# Reshaping a nanobody against a plasmid stabilization protein

The nanobody covers a patch on a plasmid stabilization protein from Bacillota made of one face of a helix, the loop that follows it, and a short stretch of strand. The helix mixes acidic and amide side chains with hydrophobic ones, while the loop is aromatic and aliphatic.

Target: MKYSVIRTDKFNDQLTDIILYINATFSKKEAIEYLDFLEIQINNLSEFLYIGVVPSYQPIAKQGYRALVCKQNIIFYKVNEEKKEIVLHIIVSSKKNYLYMI

Starting nanobody: QVQLVESGGGLVQAGGSLRLSCAASGRTDRINMMGWFRQAPGKERDIVAAILVFNDATYYADSVKGRFTISRDNAKNTVYLQMNSLKPEDTAVYYCNARVAGRSFGSQYDSWGQGTQVTVSS

Modelled complex:
Amino acid sequence: MKYSVIRTDKFNDQLTDIILYINATFSKKEAIEYLDFLEIQINNLSEFLYIGVVPSYQPIAKQGYRALVCKQNIIFYKVNEEKKEIVLHIIVSSKKNYLYMI
Amino acid sequence: QVQLVESGGGLVQAGGSLRLSCAASGRTDRINMMGWFRQAPGKERDIVAAILVFNDATYYADSVKGRFTISRDNAKNTVYLQMNSLKPEDTAVYYCNARVAGRSFGSQYDSWGQGTQVTVSS
């Protein structure tokens, strides 16, 4: 049982920025390895839908967000059980105030 | 290649406890997720619990939440399943699973243990 994965434009833009940052700051090899790691985690998420945690900030938790911590970044996503989809809304650094980025 | 060896199964009375262990060897640096599945006679193999290697996040099937706990040791090559408040419907062969990063970008494959029988008498 594997849900469809929907990625928002905002998620895609943020992921691109993260990967470009790693490429510029460290190396192309590290950027590719991190992207490979993220794609694997997203694939696992499509199967183990609630493996991400409920965020501690209640207003976003009440909206149905889940958070998957992927090293220095957090994926905020929602599960749509009716459509059998997960929606990846944003990906942001765990060290930033992400509340107003949502 | 990743090899998985399970132990800890057996016969237990309802309400009792068992602890399953699974030791991984080989290319353990490529393991992304470890877990436990179970298969009762005439049933399909079903997920019981899983743990993500990189952050120790856990997943539990609804039927075992609050009763079973998956964990890893500090060596990070062994996964455990602590099974408490066992019920006859928990009777099954329990299989250790590892999801291992494949050679293609973003791909994974499953490695399986031999299985260990858990029998819960009423």

Nothing here is measured in a lab: the structures, and the call on each effect, come from computational prediction. Residues are numbered sequentially along each chain, not by an antibody scheme.

At the start, the nanobody's CDR3 lies along the target helix from Leu35 to Glu47, and CDR1 meets target Ile40, Asn44 and Phe48. CDR2 spans helix, loop and strand, and framework Ile47 rests against target Phe48. Each design is built from, and compared with, the best so far, called the parent.

## Design 1: F105Y

Phe105 in CDR3 lies against target Leu35, Asp36 and Glu39. Adding a hydroxyl is predicted to diminish binding. Tyr105 keeps the same neighbours, but binder Gln108 loses contact with target Ile40, so accommodating the hydroxyl may shift the loop.

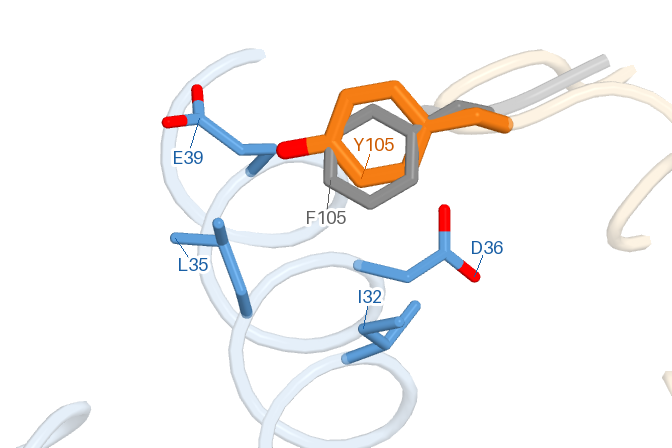
F105Y beside target Ile32, Leu35, Asp36 and Glu39, with the old side chain gray, the new one orange and the target's residues blue. Each close-up shows one of several predicted models, with close polar atoms joined by dashes; only those that persist from model to model count as bonds in the text.

## Design 2: M33L/R99K

Met33 in CDR1 touches target Asn44 and Phe48, while Arg99 in CDR3 leans on the same ring and forms a salt bridge with target Glu47. Predicted affinity increases, and this design becomes the parent.

Lys99 keeps both of the arginine's interactions, and Leu33 retains only Phe48. The binder's Phe37 and Ala50 now reach that ring too, and its Tyr59 gains target Tyr50. The more compact side chains probably let the nanobody close around Phe48, though neither replacement can be credited alone.

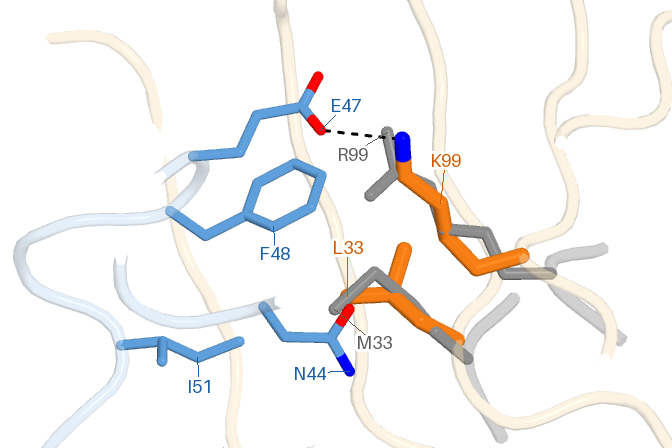
M33L/R99K with target Asn44, Glu47, Phe48 and Ile51.

## Design 3: N55D/G106V

Asn55 in CDR2 hydrogen-bonds to the backbone of target Val69, and the backbone of Gly106 in CDR3 bonds to target Asp36. The pair of replacements is predicted to be strongly deleterious.

Both bonds disappear. Binder Phe54 trades target Gln41 and Val69 for Lys71, and binder Phe105 loses target Ile32. Either change could be responsible: aspartate lacks asparagine's donor group, and valine may keep the loop from approaching the helix.

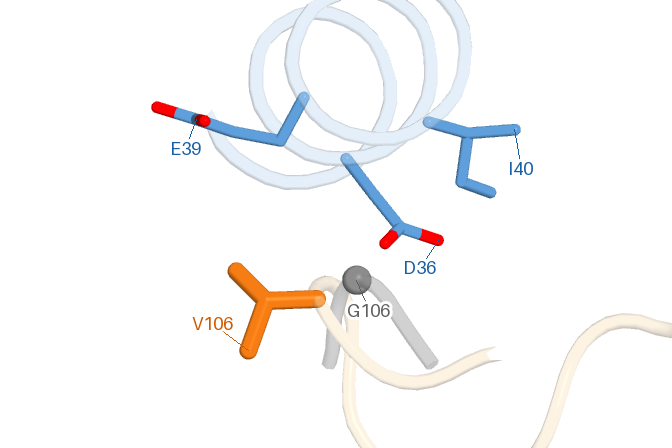
G106V with target Asp36, Glu39 and Ile40.

## Design 4: A57S

Ala57 in CDR2 only grazes target Ile51. Serine is predicted to be neutral, and the parent stays. The contact remains marginal, with no apparent target partner for the hydroxyl.

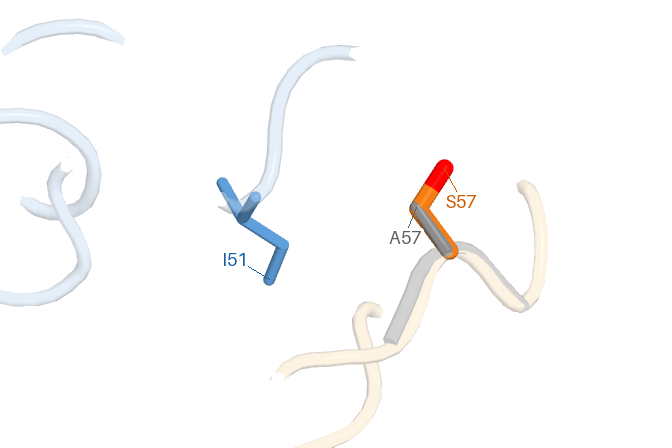
A57S beside target Ile51.

## Design 5: D56G

Asp56 in CDR2 makes no lasting contact with the target. With glycine, predicted affinity is essentially unchanged, and the replacement is not kept. Gly56 makes no contact either, suggesting that this position lies outside the interface.

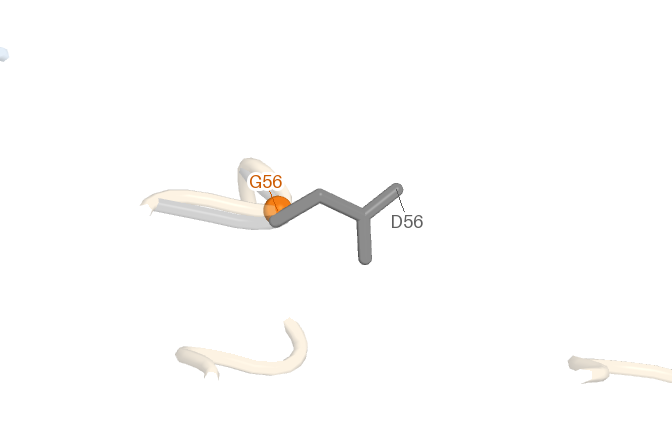
D56G, with no target residue close enough to be drawn.

## Design 6: F54Y/G106P

In the parent, Phe54 of CDR2 sits among target Phe37, Gln41, Val69 and Cys70, and binder Gly106 bonds to target Asp36. These replacements are predicted to destabilize the complex.

Tyr54 reaches target Lys71 and hydrogen-bonds to its backbone, but gives up Gln41 and Val69. Pro106 touches target Glu39 and, having no backbone NH to donate, loses the Asp36 bond. Binder Phe105 also leaves target Ile32. The new contacts apparently do not repay the losses.

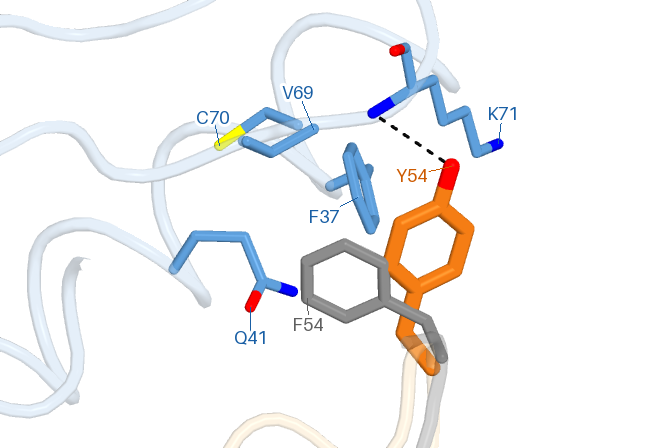
F54Y among target Phe37, Gln41, Val69, Cys70 and Lys71.

## Design 7: A101P

Ala101 in CDR3 has no consistent partner on the target. Proline here is predicted to boost binding, and it joins M33L/R99K in the new parent.

Pro101 rests on target Ile40. Binder Asn32 leaves Ile40 to hydrogen-bond with target Gln41, and the backbone of binder Gly106 gains a bond to target Asn43. Binder Phe54 and Phe105 lose target Val69 and Ile32, respectively. Proline plausibly both covers a hydrophobic spot and stiffens CDR3 in a shape that suits the helix.

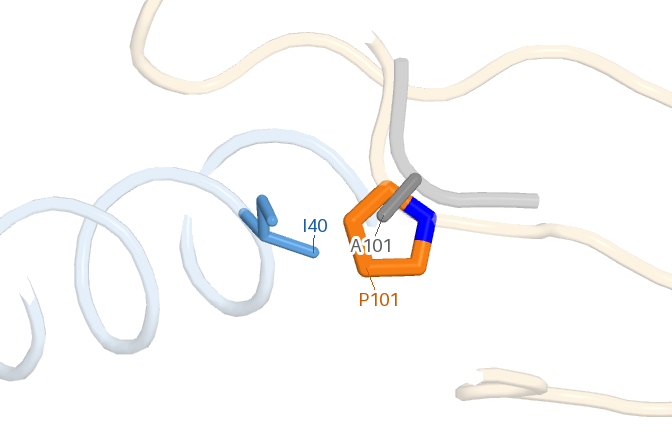
A101P beside target Ile40.

## Design 8: A57F/Q108L

Binder Ala57 brushes target Ile51, while Gln108 in CDR3 lies on target Ile40 and hydrogen-bonds to Asn44. Predicted affinity decreases sharply.

Leu108 touches target Ile40 and Asn43 but cannot make the hydrogen bond. Phe57 reaches target Val53, and nearby binder Asn55 loses its bond to target Val69. Binder Asn32 switches from target Gln41 to Asn44. Exchanging polar interactions for hydrophobic contact seems a poor trade, though the two effects cannot be separated.

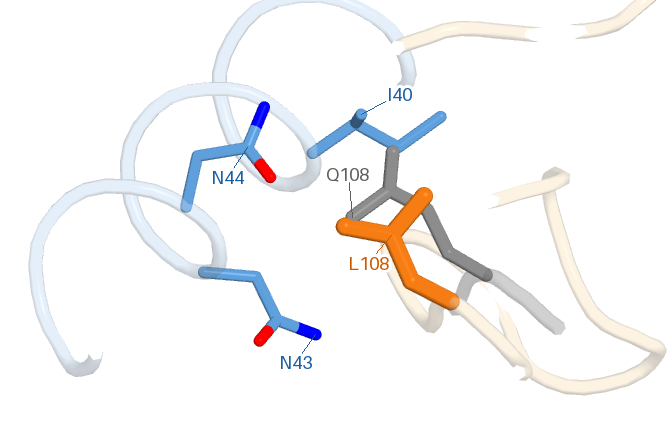
Q108L with target Ile40, Asn43 and Asn44.

## Design 9: N32V/S107M

Asn32 in CDR1 hydrogen-bonds to target Gln41, and Ser107 in CDR3 skims target Ile40. The combination is predicted to be deleterious. Val32 settles against Ile40, Met107 remains peripheral, and binder Phe54 regains target Val69. The missing Gln41 bond is a likely cost, although the methionine may contribute.

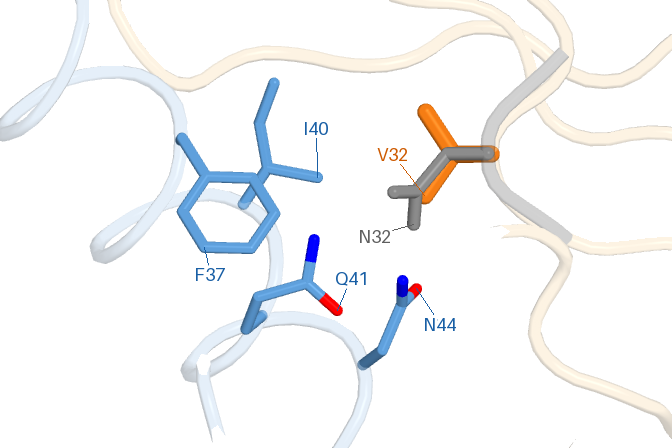
N32V with target Phe37, Ile40, Gln41 and Asn44.

## Design 10: A57S

Serine again replaces binder Ala57 at the fringe of target Ile51, now in the parent carrying Pro101. Predicted binding holds about level, and alanine stays. Ser57 hardly reaches Ile51, so a small side chain here seems free to be polar or nonpolar.

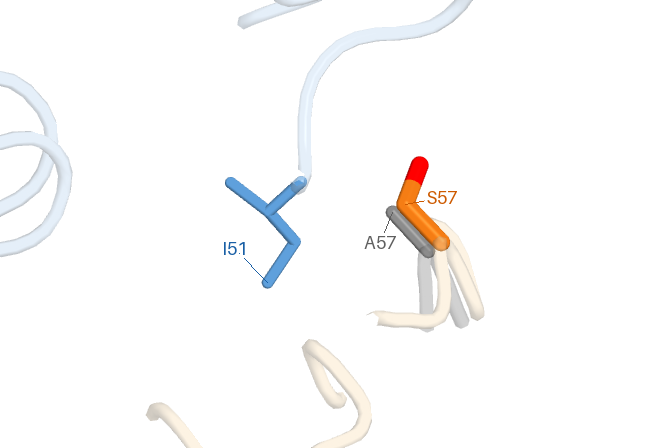
A57S next to target Ile51.

## Design 11: K99H/F105V

Binder Lys99 pairs with target Glu47 and leans on Phe48, while binder Phe105 covers target Leu35, Asp36 and Glu39. Replacing both is predicted to destabilize the complex severely.

The nanobody can no longer be placed reliably, so there are no new contacts to read. On chemistry alone, a shorter, mostly uncharged histidine should pair poorly with glutamate, and valine should cover less of the helix.

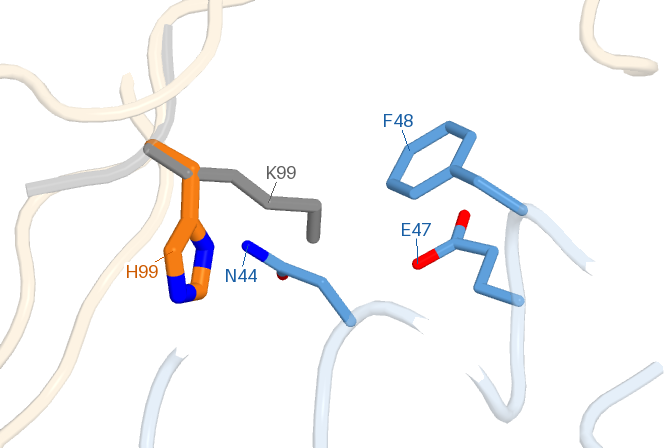
K99H laid onto the parent's pose, with target Asn44, Glu47 and Phe48.

## Design 12: A57I

Isoleucine replaces binder Ala57, which has only a glancing contact with target Ile51. This is predicted to diminish binding. Ile57 engages Ile51 no better, so the contacts do not explain the result. A bulky, branched side chain may fit this part of CDR2 poorly.

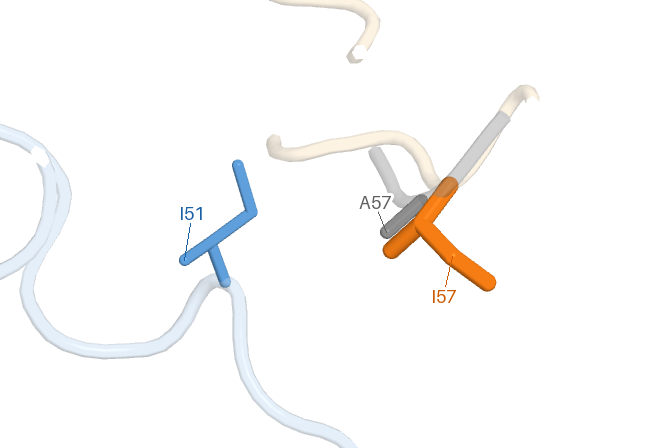
A57I beside target Ile51.

## Design 13: F105R/G106D

Binder Phe105 lies across target Leu35, Asp36 and Glu39, and the adjacent Gly106 backbone bonds to target Asp36 and Asn43. With two charged replacements, predicted affinity decreases greatly.

Arg105 keeps the ring's neighbours and adds a salt bridge to Asp36, but Asp106 retains only the Asn43 bond. Binder Asn32 moves from target Gln41 to Ile40 and Asn44, and binder Gln108 gains a bond to Asn43. Losing the ring and placing a carboxylate near an acidic stretch of helix may outweigh the salt bridge.

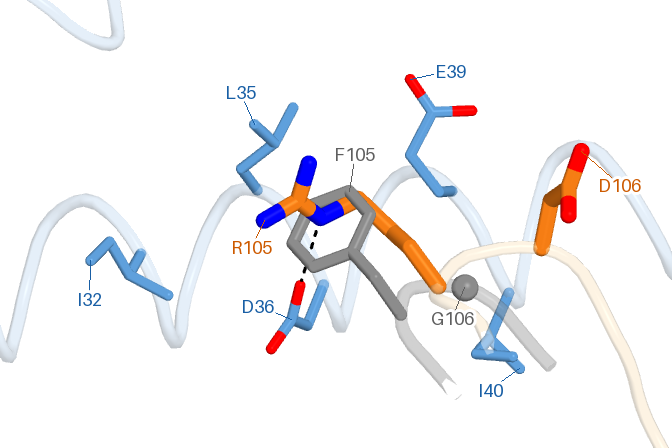
F105R/G106D with target Ile32, Leu35, Asp36, Glu39 and Ile40.

## Design 14: L52V/F54S

In CDR2, Leu52 touches target Ile51, and Phe54 nestles among target Phe37, Gln41 and Cys70. Shrinking both is predicted to be highly deleterious.

Val52 still reaches Ile51, but Ser54 keeps only a trace of contact with target Phe37. The bonds from binder Asn32 to target Gln41 and binder Gly106 to target Asn43 also go. Removing the ring that bridges helix and strand is probably the larger cost.

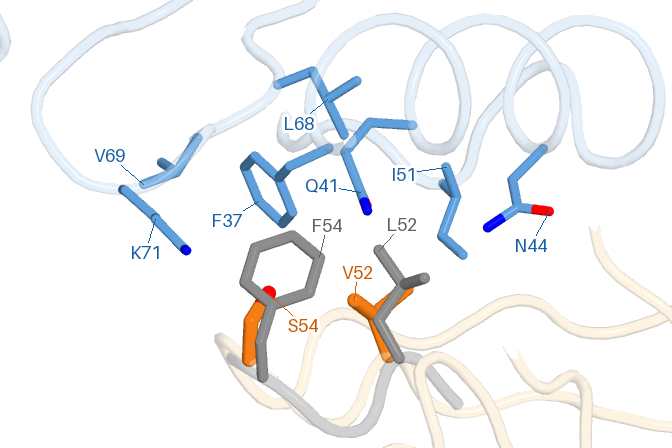
L52V/F54S with target Phe37, Gln41, Ile51, Val69 and neighbouring residues.

## Design 15: F105L/G106V

Aliphatic residues replace binder Phe105, which covers target Leu35, Asp36 and Glu39, and binder Gly106, which bonds to target Asp36 and Asn43. They are predicted to diminish binding substantially.

Leu105 touches only Asp36, and Val106 has no stable hold on the target. Every design replacing Gly106 has lost the Asp36 bond, suggesting that this close approach needs glycine, although each carried a second replacement.

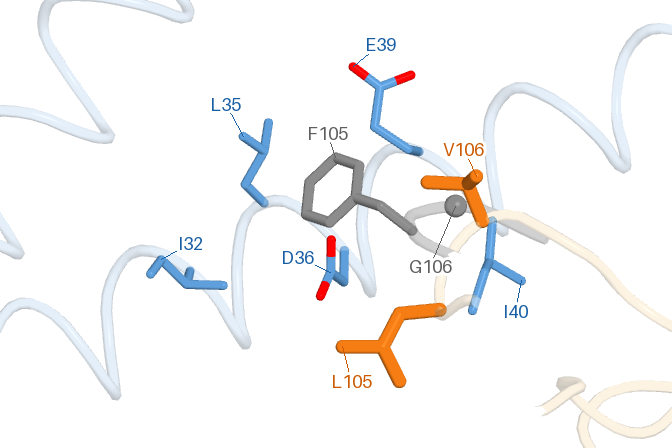
F105L/G106V with target Ile32, Leu35, Asp36, Glu39 and Ile40.

## Design 16: D56G

Binder Asp56, still without a steady target partner, becomes glycine in the parent carrying Pro101. The change is predicted to be neutral and is not carried forward. Gly56 also stays off the target, so the aspartate appears dispensable.

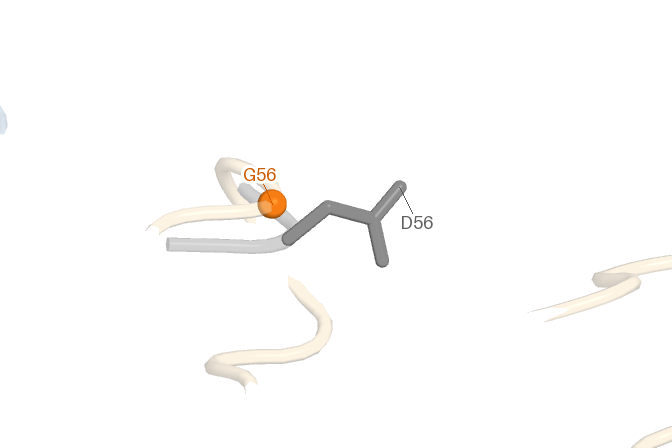
D56G, with no target residue near enough to show.

## Design 17: Y59F/Q108Y

Tyr59 in CDR2 lies against target Phe48, Tyr50 and Ile51, and binder Gln108 touches target Ile40 and bonds to Asn44. The replacements are predicted to destabilize the complex markedly.

Phe59 keeps the same neighbours. Tyr108 abandons Ile40 and Asn44 to touch target Asn43 and hydrogen-bond with target Lys2, while binder Asn32 leaves target Gln41 for the vacated residues. This rearrangement points toward position 108, without excluding a role for the Tyr59 hydroxyl.

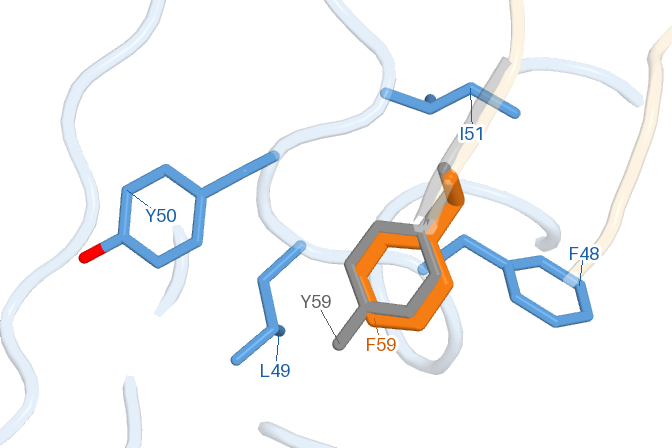
Y59F with target Phe48, Leu49, Tyr50 and Ile51.

## The final design: M33L/R99K/A101P

The best design overall is Design 7, which carries M33L/R99K/A101P. Its interface is modelled with confidence, and it is predicted to bind far better than the starting nanobody.

Final nanobody: QVQLVESGGGLVQAGGSLRLSCAASGRTDRINLMGWFRQAPGKERDIVAAILVFNDATYYADSVKGRFTISRDNAKNTVYLQMNSLKPEDTAVYYCNAKVPGRSFGSQYDSWGQGTQVTVSS

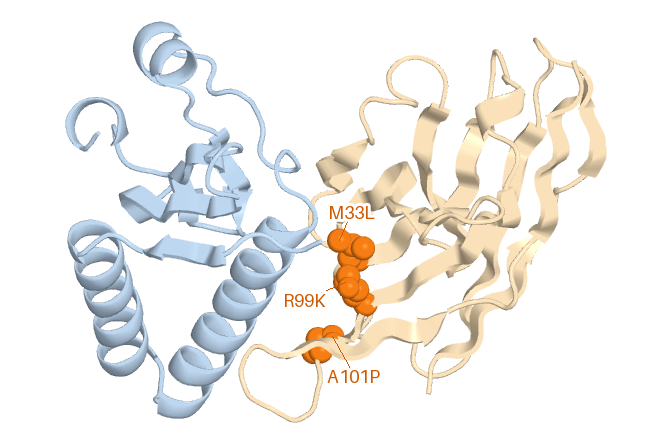
The whole final complex, with the target pale blue, the binder pale orange and the side chains of M33L/R99K/A101P as orange spheres.

## What this target wants from a binder

The predictions favor a close hydrophobic enclosure around target Phe48, built from binder Leu33, Phe37, Ile47, Ala50, Tyr59 and Lys99, with the lysine also supplying a positive charge for target Glu47. Alongside it, binder Leu52 covers target Ile51, a phenylalanine at binder position 54 bridges helix and strand, and binder Asn55 bonds to the strand's backbone.

Along the helix, they favor a CDR3 with proline at 101 over target Ile40, phenylalanine at 105, and glycine at 106 bonding through its backbone to target Asp36 and Asn43. Amide side chains at binder positions 32 and 108 match target Gln41 and Asn44.

Single replacements argue against tyrosine at binder position 105 and isoleucine at 57, while serine at 57 and glycine at 56 make little predicted difference. Paired replacements, whose effects are harder to assign, argue against shrinking the binder's rings at 54 and 105, giving 106 a side chain, or giving up the amides at 32, 55 and 108. On this surface, the predictions favor adding contact while preserving the existing hydrogen bonds and salt bridge.